# Notebook: a nanobody against an NAD-dependent epimerase/dehydratase domain protein

The target is an NAD-dependent epimerase/dehydratase domain-containing protein from Actinomycetota; the chain used here may be one domain of it. Proteins of this family typically bind the cofactor NAD.

Target sequence: MGDAVPHVLIVGAGDTGLTLATMLSSAGLPVSTLNRSGRSIDAATALVGDLADSASLVGLPSADVVVFTTAPPSRDDEGYRTAYLDGPQRLLDALPSEPTRAVLTSTTGVYGADDGRWVTATTPPDPSRSTATIVIEGEAALSHRVPTTVVRSAGIWRHPRDARPLDESRAS

The binder is a nanobody, a single antibody domain that reads its target mainly through three loops, CDR1, CDR2 and CDR3. Residues are numbered sequentially along each chain, not by an antibody scheme.

Starting binder sequence: QVQLQESGGGLVQAGGSLRLSCAASGNDFDLYNMGWYRQAPGKEREFVAAIILGVLELYADSVKGRFTISRDNAKNTVYLQMNSLKPEDTAVYYCASFDREYWGQGTQVTVSS

Here is the predicted structure of the unmutated complex.
Amino acid sequence: MGDAVPHVLIVGAGDTGLTLATMLSSAGLPVSTLNRSGRSIDAATALVGDLADSASLVGLPSADVVVFTTAPPSRDDEGYRTAYLDGPQRLLDALPSEPTRAVLTSTTGVYGADDGRWVTATTPPDPSRSTATIVIEGEAALSHRVPTTVVRSAGIWRHPRDARPLDESRAS
Amino acid sequence: QVQLQESGGGLVQAGGSLRLSCAASGNDFDLYNMGWYRQAPGKEREFVAAIILGVLELYADSVKGRFTISRDNAKNTVYLQMNSLKPEDTAVYYCASFDREYWGQGTQVTVSS
């Protein structure tokens, strides 16, 4: 047992978060998971809490790195604020100390792609510009508080729906 | 099906530098979740550095500020730049893929005082 290694807190209950928890635990890093259901893996410390509710975020351990893998609980401004802006701020406020790094993962592109198609698959109802603004604001707010890396999924192109080539006309 | 091959080890004097390479071969492999470990004689293998999600670099405390992990997807290669080497860094260094549990065969690094 030797050198000190960073503790990683993974926020979110989806497959992305649990896959990451598994990889980090296999790498020998201590991992905690935080989500509303307590869903986790055996090798990680399971924590229960809701980013929409500051009172639920008590007794949290310190962490060196926080990885947000949360999805909006609703497809409106409040859901997006919980996932990307207000929720992460509530979490950081609830931690016993500031982490040294944060990662914000997002499957929602700044330009609204959602099912592997940027424009054509987005459908005639356009993505809300206010939700895209909230994501950008959340990324900025988190970055001002702690060194933050943003990871946006490229898997949109390979979703089970189909594999369609990039369509230049979608921009108009 | 993934094979990982480390290289770049050798003998170096304390205070010197080495760059280790980990070349990956095999189908459908990417370098988004890779790490470096080391094992000194008679000791257990210990974590050195990792790159996670292609962007998050993590380091053991003993190597922070001296070692840098990086990747070059065009060459299918992960690197460990090791500066300000100390005798305590003497070990066999292994690279690993976290999501597929593949390990390389190791490369010896020896730091003389």
């Amino acid at each position: 047992m030797g050198d000190a290694v960073p503790h990683v807190l993974i926020v979110g209950a989806g497959d992305t978060g649990l896959t990451l928890a598994t990889m980090l635990s296999s790498a020998g890093l201590p991992v905690s998971t935080l989500n509303r259901s307590g869903r986790s893996i055996d090798a990680a410390t399971a924590l229960v809490g809701d980013l929409a509710d500051s009172a639920s975020l008590v007794g949290l351990p310190s962490a060196d790195v926080v990885v947000f893998t949360t999805a909006p609980p609703s497809r409106d401004d409040e859901g997006y604020r919980t996932a990307y802006l207000d929720g992460p701020q509530r979490l950081l406020d609830a931690l016993p100390s500031e982490p040294t790094r944060a990662v914000l993962t997002s499957t929602t592109g700044v330009y609204g792609a959602d099912d592997g198609r940027w424009v054509t698959a987005t459908t005639p109802p356009d993505p809300s510009r206010s939700t895209a603004t909230i994501v950008i604001e959340g990324e900025a707010a988190l970055s001002h508080r702690v060194p933050t890396t943003v990871v946006r999924s490229a898997g949109i192109w390979r979703h089970p729906r189909d594999a369609r080539p990039l369509d230049e006309s979608r921009a108009s | 099906q993934v094979q990982l091959q480390e290289s770049g080890g050798g003998l170096v004097q304390a205070g010197g530098s080495l760059r280790l390479s980990c070349a990956a071969s095999g189908n459908d492999f990417d370098l988004y979740n890779m790490g470096w470990y080391r094992q000194a004689p008679g000791k257990e293998r210990e974590f050195v550095a990792a790159i996670i999600l292609g962007v998050l670099e993590l380091y053991a405390d003993s190597v922070k500020g001296r070692f840098t992990i990086s990747r070059d997807n065009a060459k299918n290669t992960v690197y460990l730049q090791m500066n300000s080497l100390k005798p305590e860094d003497t070990a066999v260094y292994y690279c690993a893929s976290f999501d597929r549990e593949y390990w390389g065969q190791g490369t010896q690094v020896t730091v003389s005082s």

Nobody has made or tested any of these binders: the structures are computed, and every statement about binding is a prediction.

## The site and the starting design

The target surface here is largely greasy. Leu20, Met23 and Leu24 lie on a helix, Val65, Val103 and Thr149 on neighboring strands, and Val5, Pro6 and Leu29 in loops. Beside them runs a more polar loop, from Ala163 to Ser172, that carries both charges: Arg164 and Arg170, Asp167 and Glu168.

In the starting design, CDR2 covers much of the greasy part. Binder Ile52 sits against Leu24, Leu53 against Leu20, Val55 against Thr149, Leu56 against Val65 and Val103, and Leu58 against Pro6. Asn33 in CDR1 and Phe98 in CDR3 both meet Met23, and Phe98 also reaches Ala27. The framework helps: Phe47 lies on Val5 and Leu29, Tyr37 hydrogen-bonds the backbone of Ala27, and Asp61 pairs backbone to backbone with Ala4. This is the first working design.

## Leu58Asp

Binder residue 58 is at the end of CDR2, where leucine rests against target Pro6. The mutation puts a short, negatively charged side chain there.

Binding after Leu58Asp is predicted to be much weaker, and the working design stays as it is. The model finds no placement it trusts, so there are no new contacts to read. A likely reason is that a charge is costly to bury where leucine had met a nonpolar surface.

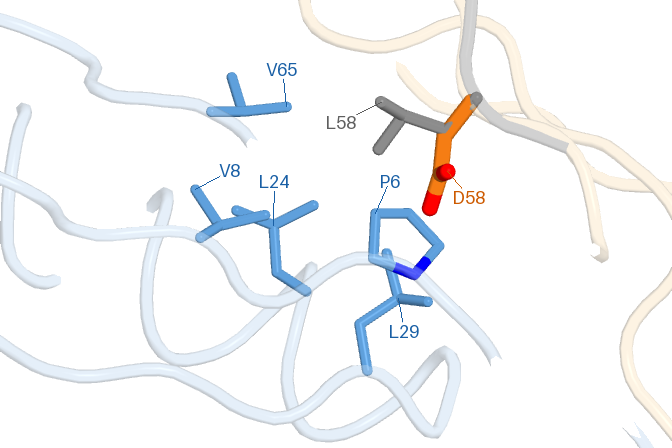
Leu58Asp laid onto the earlier design's pose, with the old side chain gray, the new one orange and target residues Pro6, Val8, Leu24, Leu29 and Val65 blue. These views use one predicted model apiece and draw its polar contacts as dashes; the discussion ignores those that don't recur across predictions.

## Leu58Ile/Asp99His

This design returns to position 58 with isoleucine, as greasy as leucine but branched closer to the backbone. It also changes Asp99 in CDR3, which holds no lasting contact with the target, to histidine.

If the working design is edited by Leu58Ile/Asp99His, it will, by prediction, bind the target much less strongly. It is not carried forward. Again no trustworthy placement emerges. Isoleucine's different shape may suit the spot poorly, but the histidine could equally be at fault, and this pair cannot separate them.

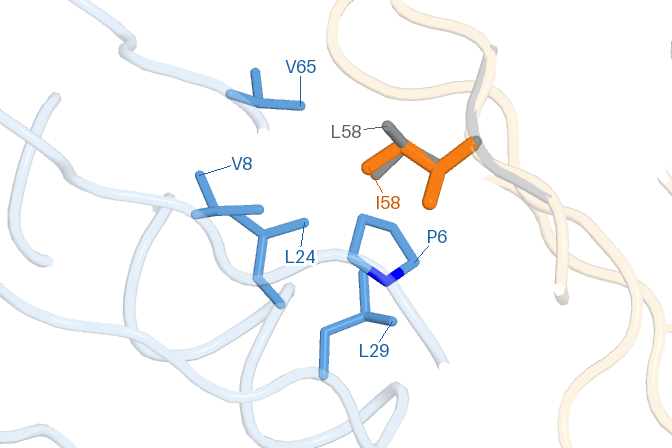
Leu58Ile laid onto the earlier design's pose, with target residues Pro6, Val8, Leu24, Leu29 and Val65.

## Glu101Gly

Glu101 sits in CDR3 and has no lasting contact with the target. The mutation removes its whole side chain, and its negative charge with it.

The Glu101Gly variant is predicted to show stronger binding than the working design, and it becomes the new one. Gly101 now grazes target Arg164 and Leu166, the whole pose shifts, and binder Leu53 gains a contact with Ile156. Not all of the shift is favorable, since binder Glu46 ends up near the like-charged Asp3. Glycine's small size and flexibility may let CDR3 settle closer, though the contacts alone do not prove it.

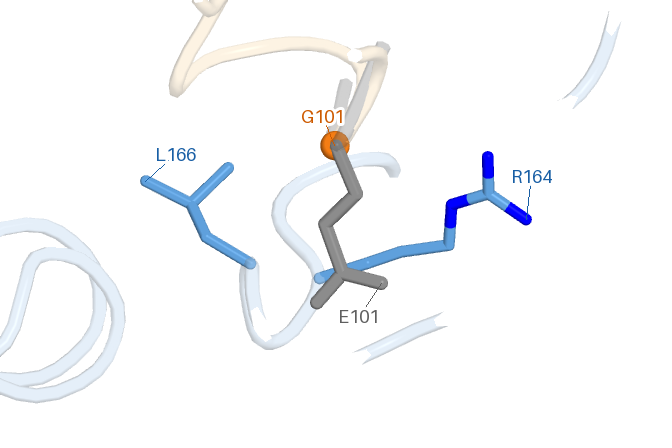
Glu101Gly, with the old binder laid onto the new pose, near target residues Arg164 and Leu166.

## Leu56Met

Leu56, in the middle of CDR2, lies against target Val65 and Val103. Methionine keeps the position nonpolar but is longer and more flexible.

Carrying Leu56Met, the binder is predicted to be weaker than the working design, which therefore stands. Met56 keeps Val103 but trades Val65 for Val67. The greasy character survives, so the likelier cost is shape: a floppy chain may fill this valine-lined spot less well than compact leucine.

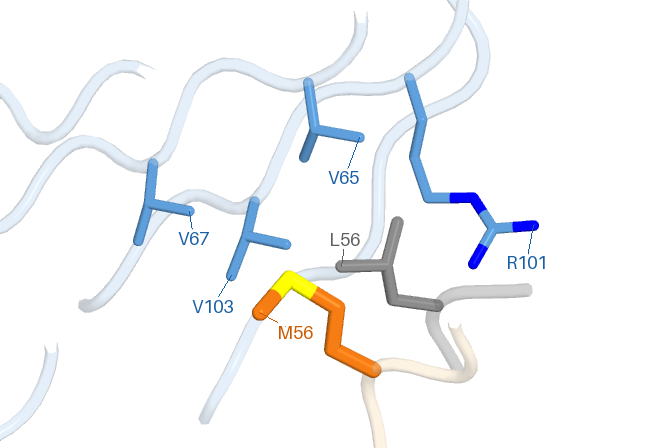
Leu56Met beside target residues Val65, Val67, Arg101 and Val103.

## Arg100Asn

In the working design, CDR3 residue Arg100 forms a salt bridge with target Asp162. Asparagine is shorter and uncharged, so it cannot keep that charge pair.

Variant Arg100Asn behaves in the model as a binder about equal to the working design, and it is not adopted. The salt bridge goes, while the backbone of residue 100 gains a hydrogen bond to target Arg170. The new bond may roughly repay the lost one.

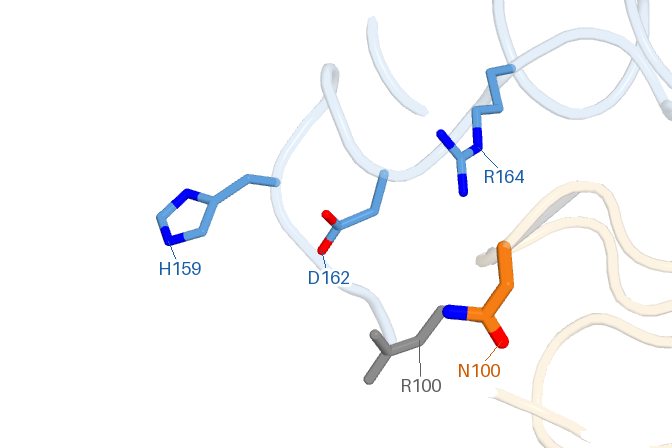
Arg100Asn beside target residues His159, Asp162 and Arg164.

## Val55Thr

Val55 in CDR2 sits against target Thr149. Threonine has nearly the same size and shape but adds a hydroxyl group.

Binding after Val55Thr is predicted to be about the same, so the working design does not change. Thr55 keeps the contact with Thr149. Elsewhere, binder Arg45 forms a salt bridge with Glu168 and Tyr102 comes to rest on Arg170, yet neither gain shows in the outcome. The close match in size probably explains why the swap is tolerated.

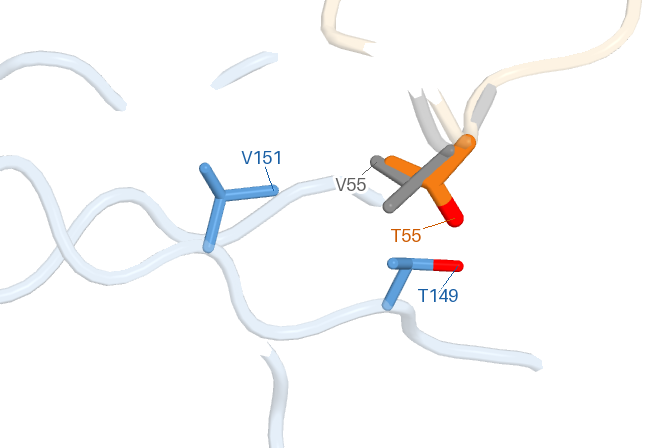
Val55Thr beside target residues Thr149 and Val151.

## Ile52Val/Glu57Thr

Both mutations fall in CDR2. Ile52 lies against target Leu24, and valine would trim it slightly. Glu57 only brushes Arg101, and threonine would replace its charge with a small polar group.

If the working design is edited by Ile52Val/Glu57Thr, it is predicted to bind the target more strongly. Both mutations are carried forward. At the two positions little changes: Val52 still meets Leu24 and Thr57 still brushes Arg101. The visible gains are in CDR1, where Tyr32 now lies on Arg117 and Trp118 and hydrogen-bonds the backbone of Trp118, while Leu53 leaves Ile156. A slimmer CDR2 may let the binder settle into this arrangement, but the credit cannot be divided between the two mutations.

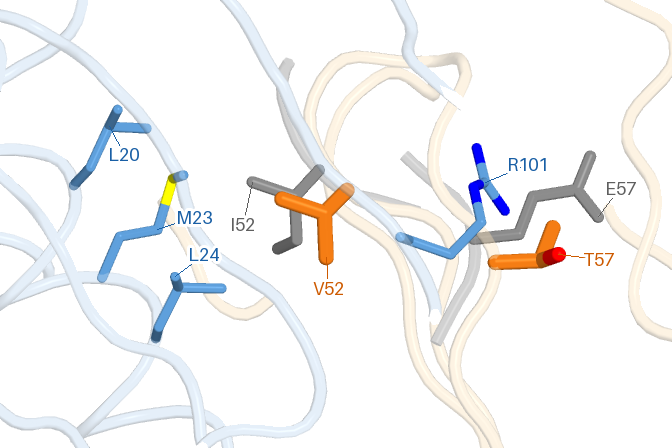
Ile52Val and Glu57Thr beside target residues Leu20, Met23, Leu24 and Arg101.

## Arg100Asn on the new background

The same mutation now meets a different working design. Here Arg100 no longer has its salt bridge and merely grazes target Arg164.

The Arg100Asn variant is now expected to show weaker binding than the working design, and it is set aside. The backbone of Asn100 does gain hydrogen bonds to Arg164 and Arg170. In exchange, Tyr32 loses its contact with Arg117 and its hydrogen bond to Trp118, and Leu53 loses its contact with Trp118. The losses away from the mutation may outweigh the local gain, which would also fit the near-tie seen earlier, before Tyr32 had those contacts.

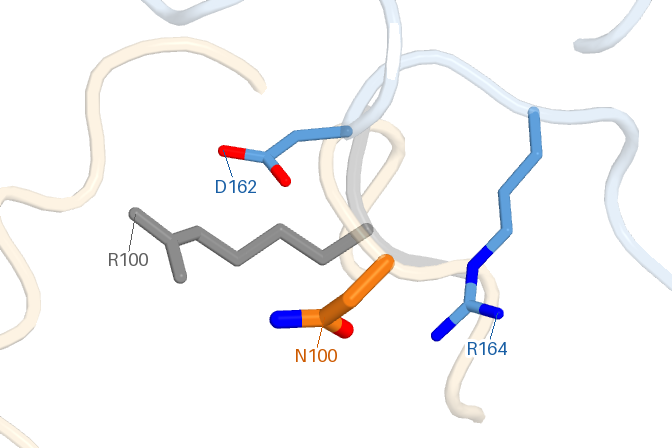
Arg100Asn on the later background, beside target residues Asp162 and Arg164.

## Tyr32Phe/Tyr102Asn

Tyr32 in CDR1 lies on target Arg117 and Trp118 and hydrogen-bonds the backbone of Trp118. Tyr102 in CDR3 grazes Leu166 and Ser172. Phenylalanine keeps the first ring but drops its hydroxyl; asparagine removes the second ring altogether.

Carrying Tyr32Phe/Tyr102Asn, the binder is predicted to be weaker than the working design, which is kept. Phe32 moves to Ile156, and Asn102 has no lasting contact. Contacts on the helix side also go: Tyr37 with Ala27, Phe98 with Ser26, and Asp99 with Met23. Losing the ring at 102 may loosen CDR3, but the pair alone does not show which mutation matters.

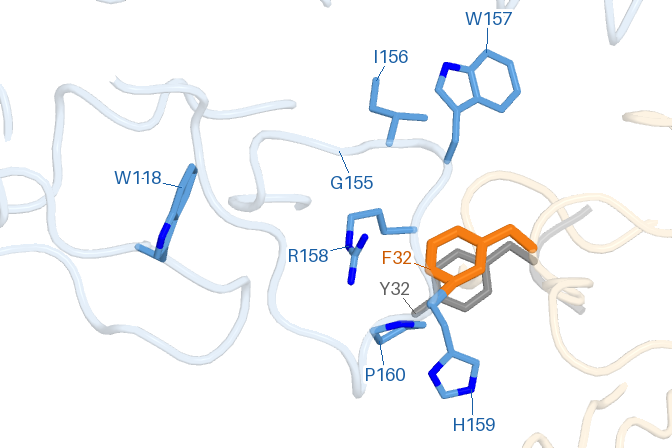
Tyr32Phe beside target residues Trp118, Gly155, Ile156, Trp157, Arg158, His159 and Pro160.

## Tyr32Phe

Now the first of those mutations is made alone. Tyr32 has the same contacts with Arg117 and Trp118 to lose, and Tyr102 stays in place.

Variant Tyr32Phe behaves in the model as a binder about equal to the working design, and it is not adopted. Phe32 again rests on Ile156, and Asp99 gains a backbone-to-backbone hydrogen bond with Arg164. The retained aromatic ring probably makes up for the missing hydroxyl. By comparison, the loss in the previous design points to Tyr102Asn, alone or in combination.

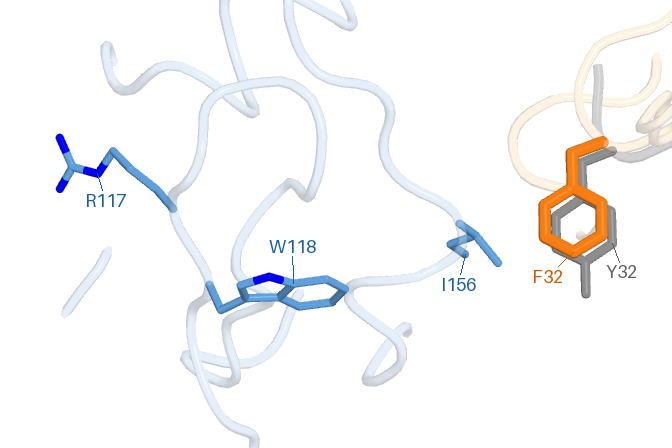
Tyr32Phe beside target residues Arg117, Trp118 and Ile156.

## Tyr102Arg

Tyr102 still only grazes target Leu166 and Ser172. Arginine is long and positively charged, and it lacks the aromatic ring.

Binding after Tyr102Arg is predicted to be weaker, so tyrosine stays. Arg102 does make a firmer contact with Ser172, but Tyr32 loses its contacts with Trp118, and Phe98 loses its backbone hydrogen bond to Ser26. As with asparagine, the missing aromatic ring may be what hurts, even though the direct contact was slight.

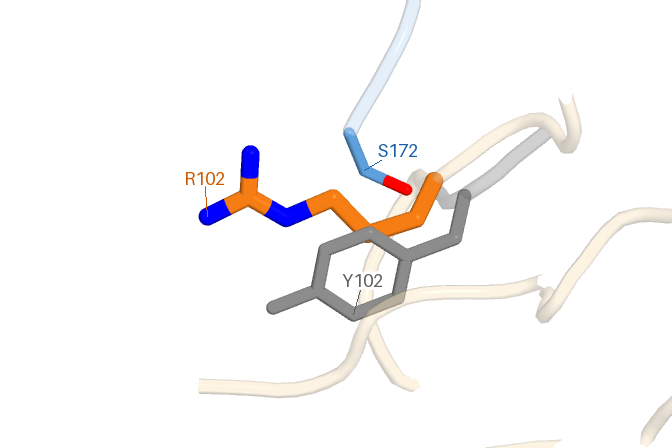
Tyr102Arg beside target residue Ser172.

## Phe98Leu

Phe98 in CDR3 lies against target Met23, Ala27 and Leu166, and its backbone hydrogen-bonds Ser26. Leucine is smaller and not aromatic, but just as nonpolar.

If the working design is edited by Phe98Leu, it will, by prediction, bind the target more strongly, and leucine is carried forward. Leu98 keeps all three greasy contacts but loses the bond to Ser26. Asp99 gains a backbone-to-backbone hydrogen bond with Arg164, and Trp103 settles on Arg170, while Tyr32 gives up Trp118. A smaller side chain probably lets CDR3 sit better against the polar loop.

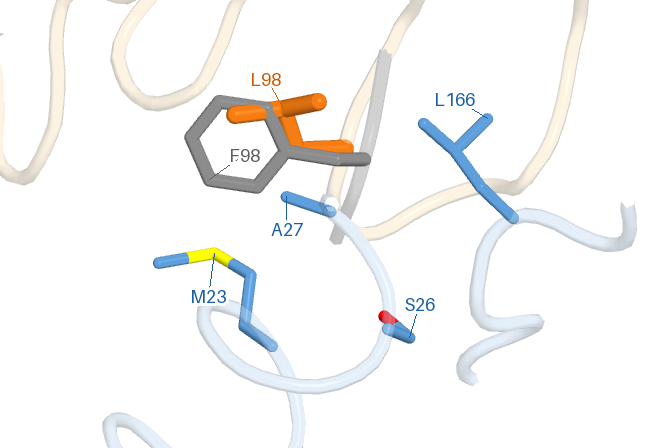
Phe98Leu beside target residues Met23, Ser26, Ala27 and Leu166.

## Tyr32Met

In the new working design, Tyr32 has no lasting contact with the target. Methionine is nonpolar and flexible, without a ring.

The Tyr32Met variant is predicted to show weaker binding than the working design, and tyrosine remains. Met32 makes no lasting contact either, so position 32 itself does not explain the result. The changes are in CDR3: Leu98 leaves Leu166, Asp99 leaves Met23, and Gly101 loses its backbone pairing with Arg164, against one new backbone bond from Arg100 to Arg164. An aromatic residue at 32 may help indirectly.

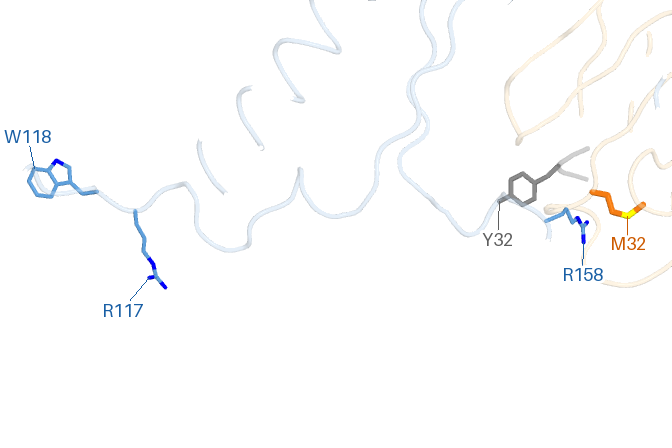
Tyr32Met beside target residues Arg117, Trp118 and Arg158.

## Tyr32Asn/Leu98Val

This design replaces the Tyr32 ring, still without a lasting target contact, with a small polar group. It also shortens Leu98, which rests on target Met23, Ala27 and Leu166, to valine.

Carrying Tyr32Asn/Leu98Val, the binder is predicted to be weaker than the working design, which stands. Asn32 brushes Ile156. Val98 keeps Met23 and Ala27 but no longer reaches Leu166, and Gly101 again loses its pairing with Arg164. Valine may simply be too short, but the change at 32 could share the blame.

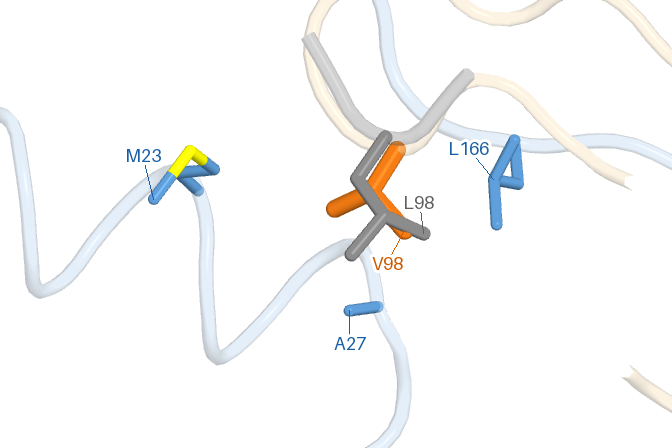
Leu98Val beside target residues Met23, Ala27 and Leu166.

## Asn33Thr

Asn33 in CDR1 lies against target Met23, as it has from the start. Threonine is a little smaller and still polar.

Variant Asn33Thr behaves in the model as a badly compromised binder, and it is rejected. Thr33 has no lasting contact, Leu98 also leaves Met23, and Gly101 loses its pairing with Arg164. The smaller side chain probably fails to fill the space beside Met23.

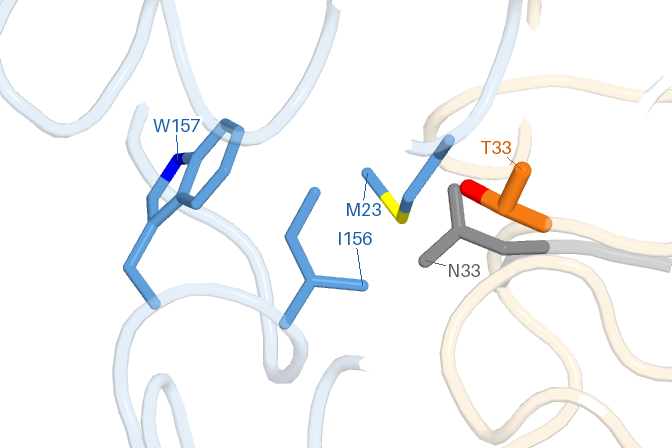
Asn33Thr beside target residues Met23, Ile156 and Trp157.

## Asp28Asn

Asp28, also in CDR1, has no lasting contact with the target. Asparagine has almost the same shape without the charge.

Binding after Asp28Asn is predicted to be about the same, and the working design is unchanged. Asn28 makes no lasting contact either, so the charge at this position probably matters little.

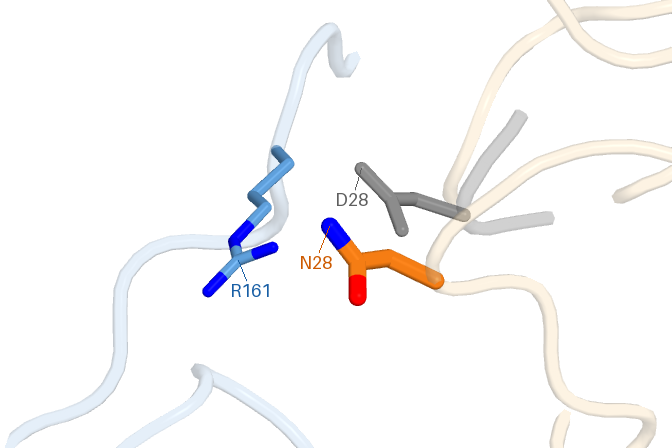
Asp28Asn beside target residue Arg161.

## Leu56Arg

Leu56 still lies against target Val65 and Val103. Arginine would bring a long, positively charged side chain to this nonpolar spot.

If the working design is edited by Leu56Arg, it is predicted to bind the target much less strongly, and leucine stays. The model offers no placement it trusts. Burying a charge among valines is probably the main cost.

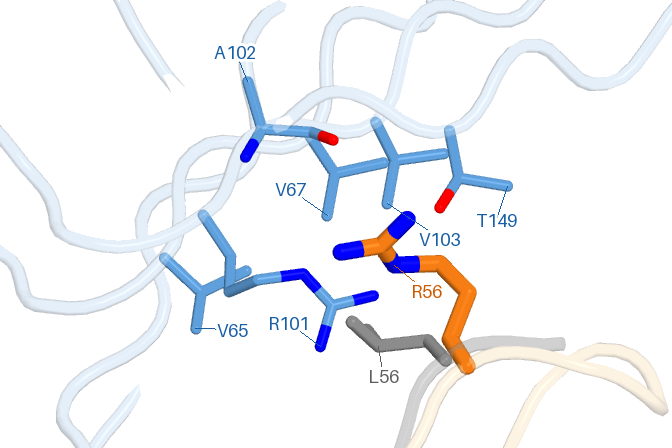
Leu56Arg laid onto the earlier design's pose, with target residues Val65, Val67, Arg101, Ala102, Val103 and Thr149.

## The final design

The overall best is the design carrying Ile52Val/Glu57Thr/Phe98Leu/Glu101Gly, predicted to bind far more strongly than the start.

Final binder sequence: QVQLQESGGGLVQAGGSLRLSCAASGNDFDLYNMGWYRQAPGKEREFVAAIVLGVLTLYADSVKGRFTISRDNAKNTVYLQMNSLKPEDTAVYYCASLDRGYWGQGTQVTVSS

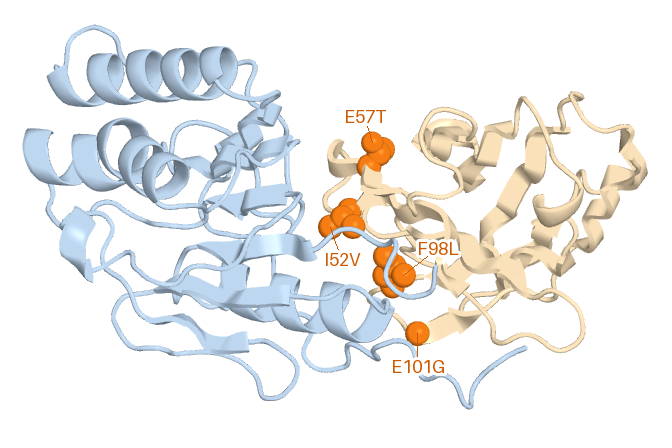
The whole final complex, with the target pale blue, the binder pale orange and the side chains that differ from the start shown as orange spheres.

## What this target wants from a binder

The predictions favor a greasy CDR2 laid across the target's nonpolar patch. Leucine at 56, against Val65 and Val103, is the clearest case: methionine is predicted to cost some binding and arginine a great deal. Leucine at 58, against Pro6, should not become charged; isoleucine is doubtful, having been tried only alongside another mutation. Position 55 accepts valine or threonine against Thr149. Valine at 52 and threonine at 57 are favored as a pair, with their separate shares unknown.

Around Met23, the predictions favor asparagine at 33 over threonine, and at 98 a mid-sized nonpolar side chain: leucine beats phenylalanine, while valine looks too short but was never tested alone. Glycine at 101 is favored over glutamate, and in the final model its backbone bonds with both Arg164 and Arg170. Tyrosine at 102 is worth keeping, and an aromatic residue at 32 seems safer than methionine. Arginine at 100 can matter or not, depending on the background, and the charge at 28 appears unimportant.

What to avoid, on these predictions, is charge against the valines and Pro6, and any change that pulls CDR3 away from Met23 and Arg164. A new contact is no guarantee: several designs gain one locally and are still predicted to bind less well.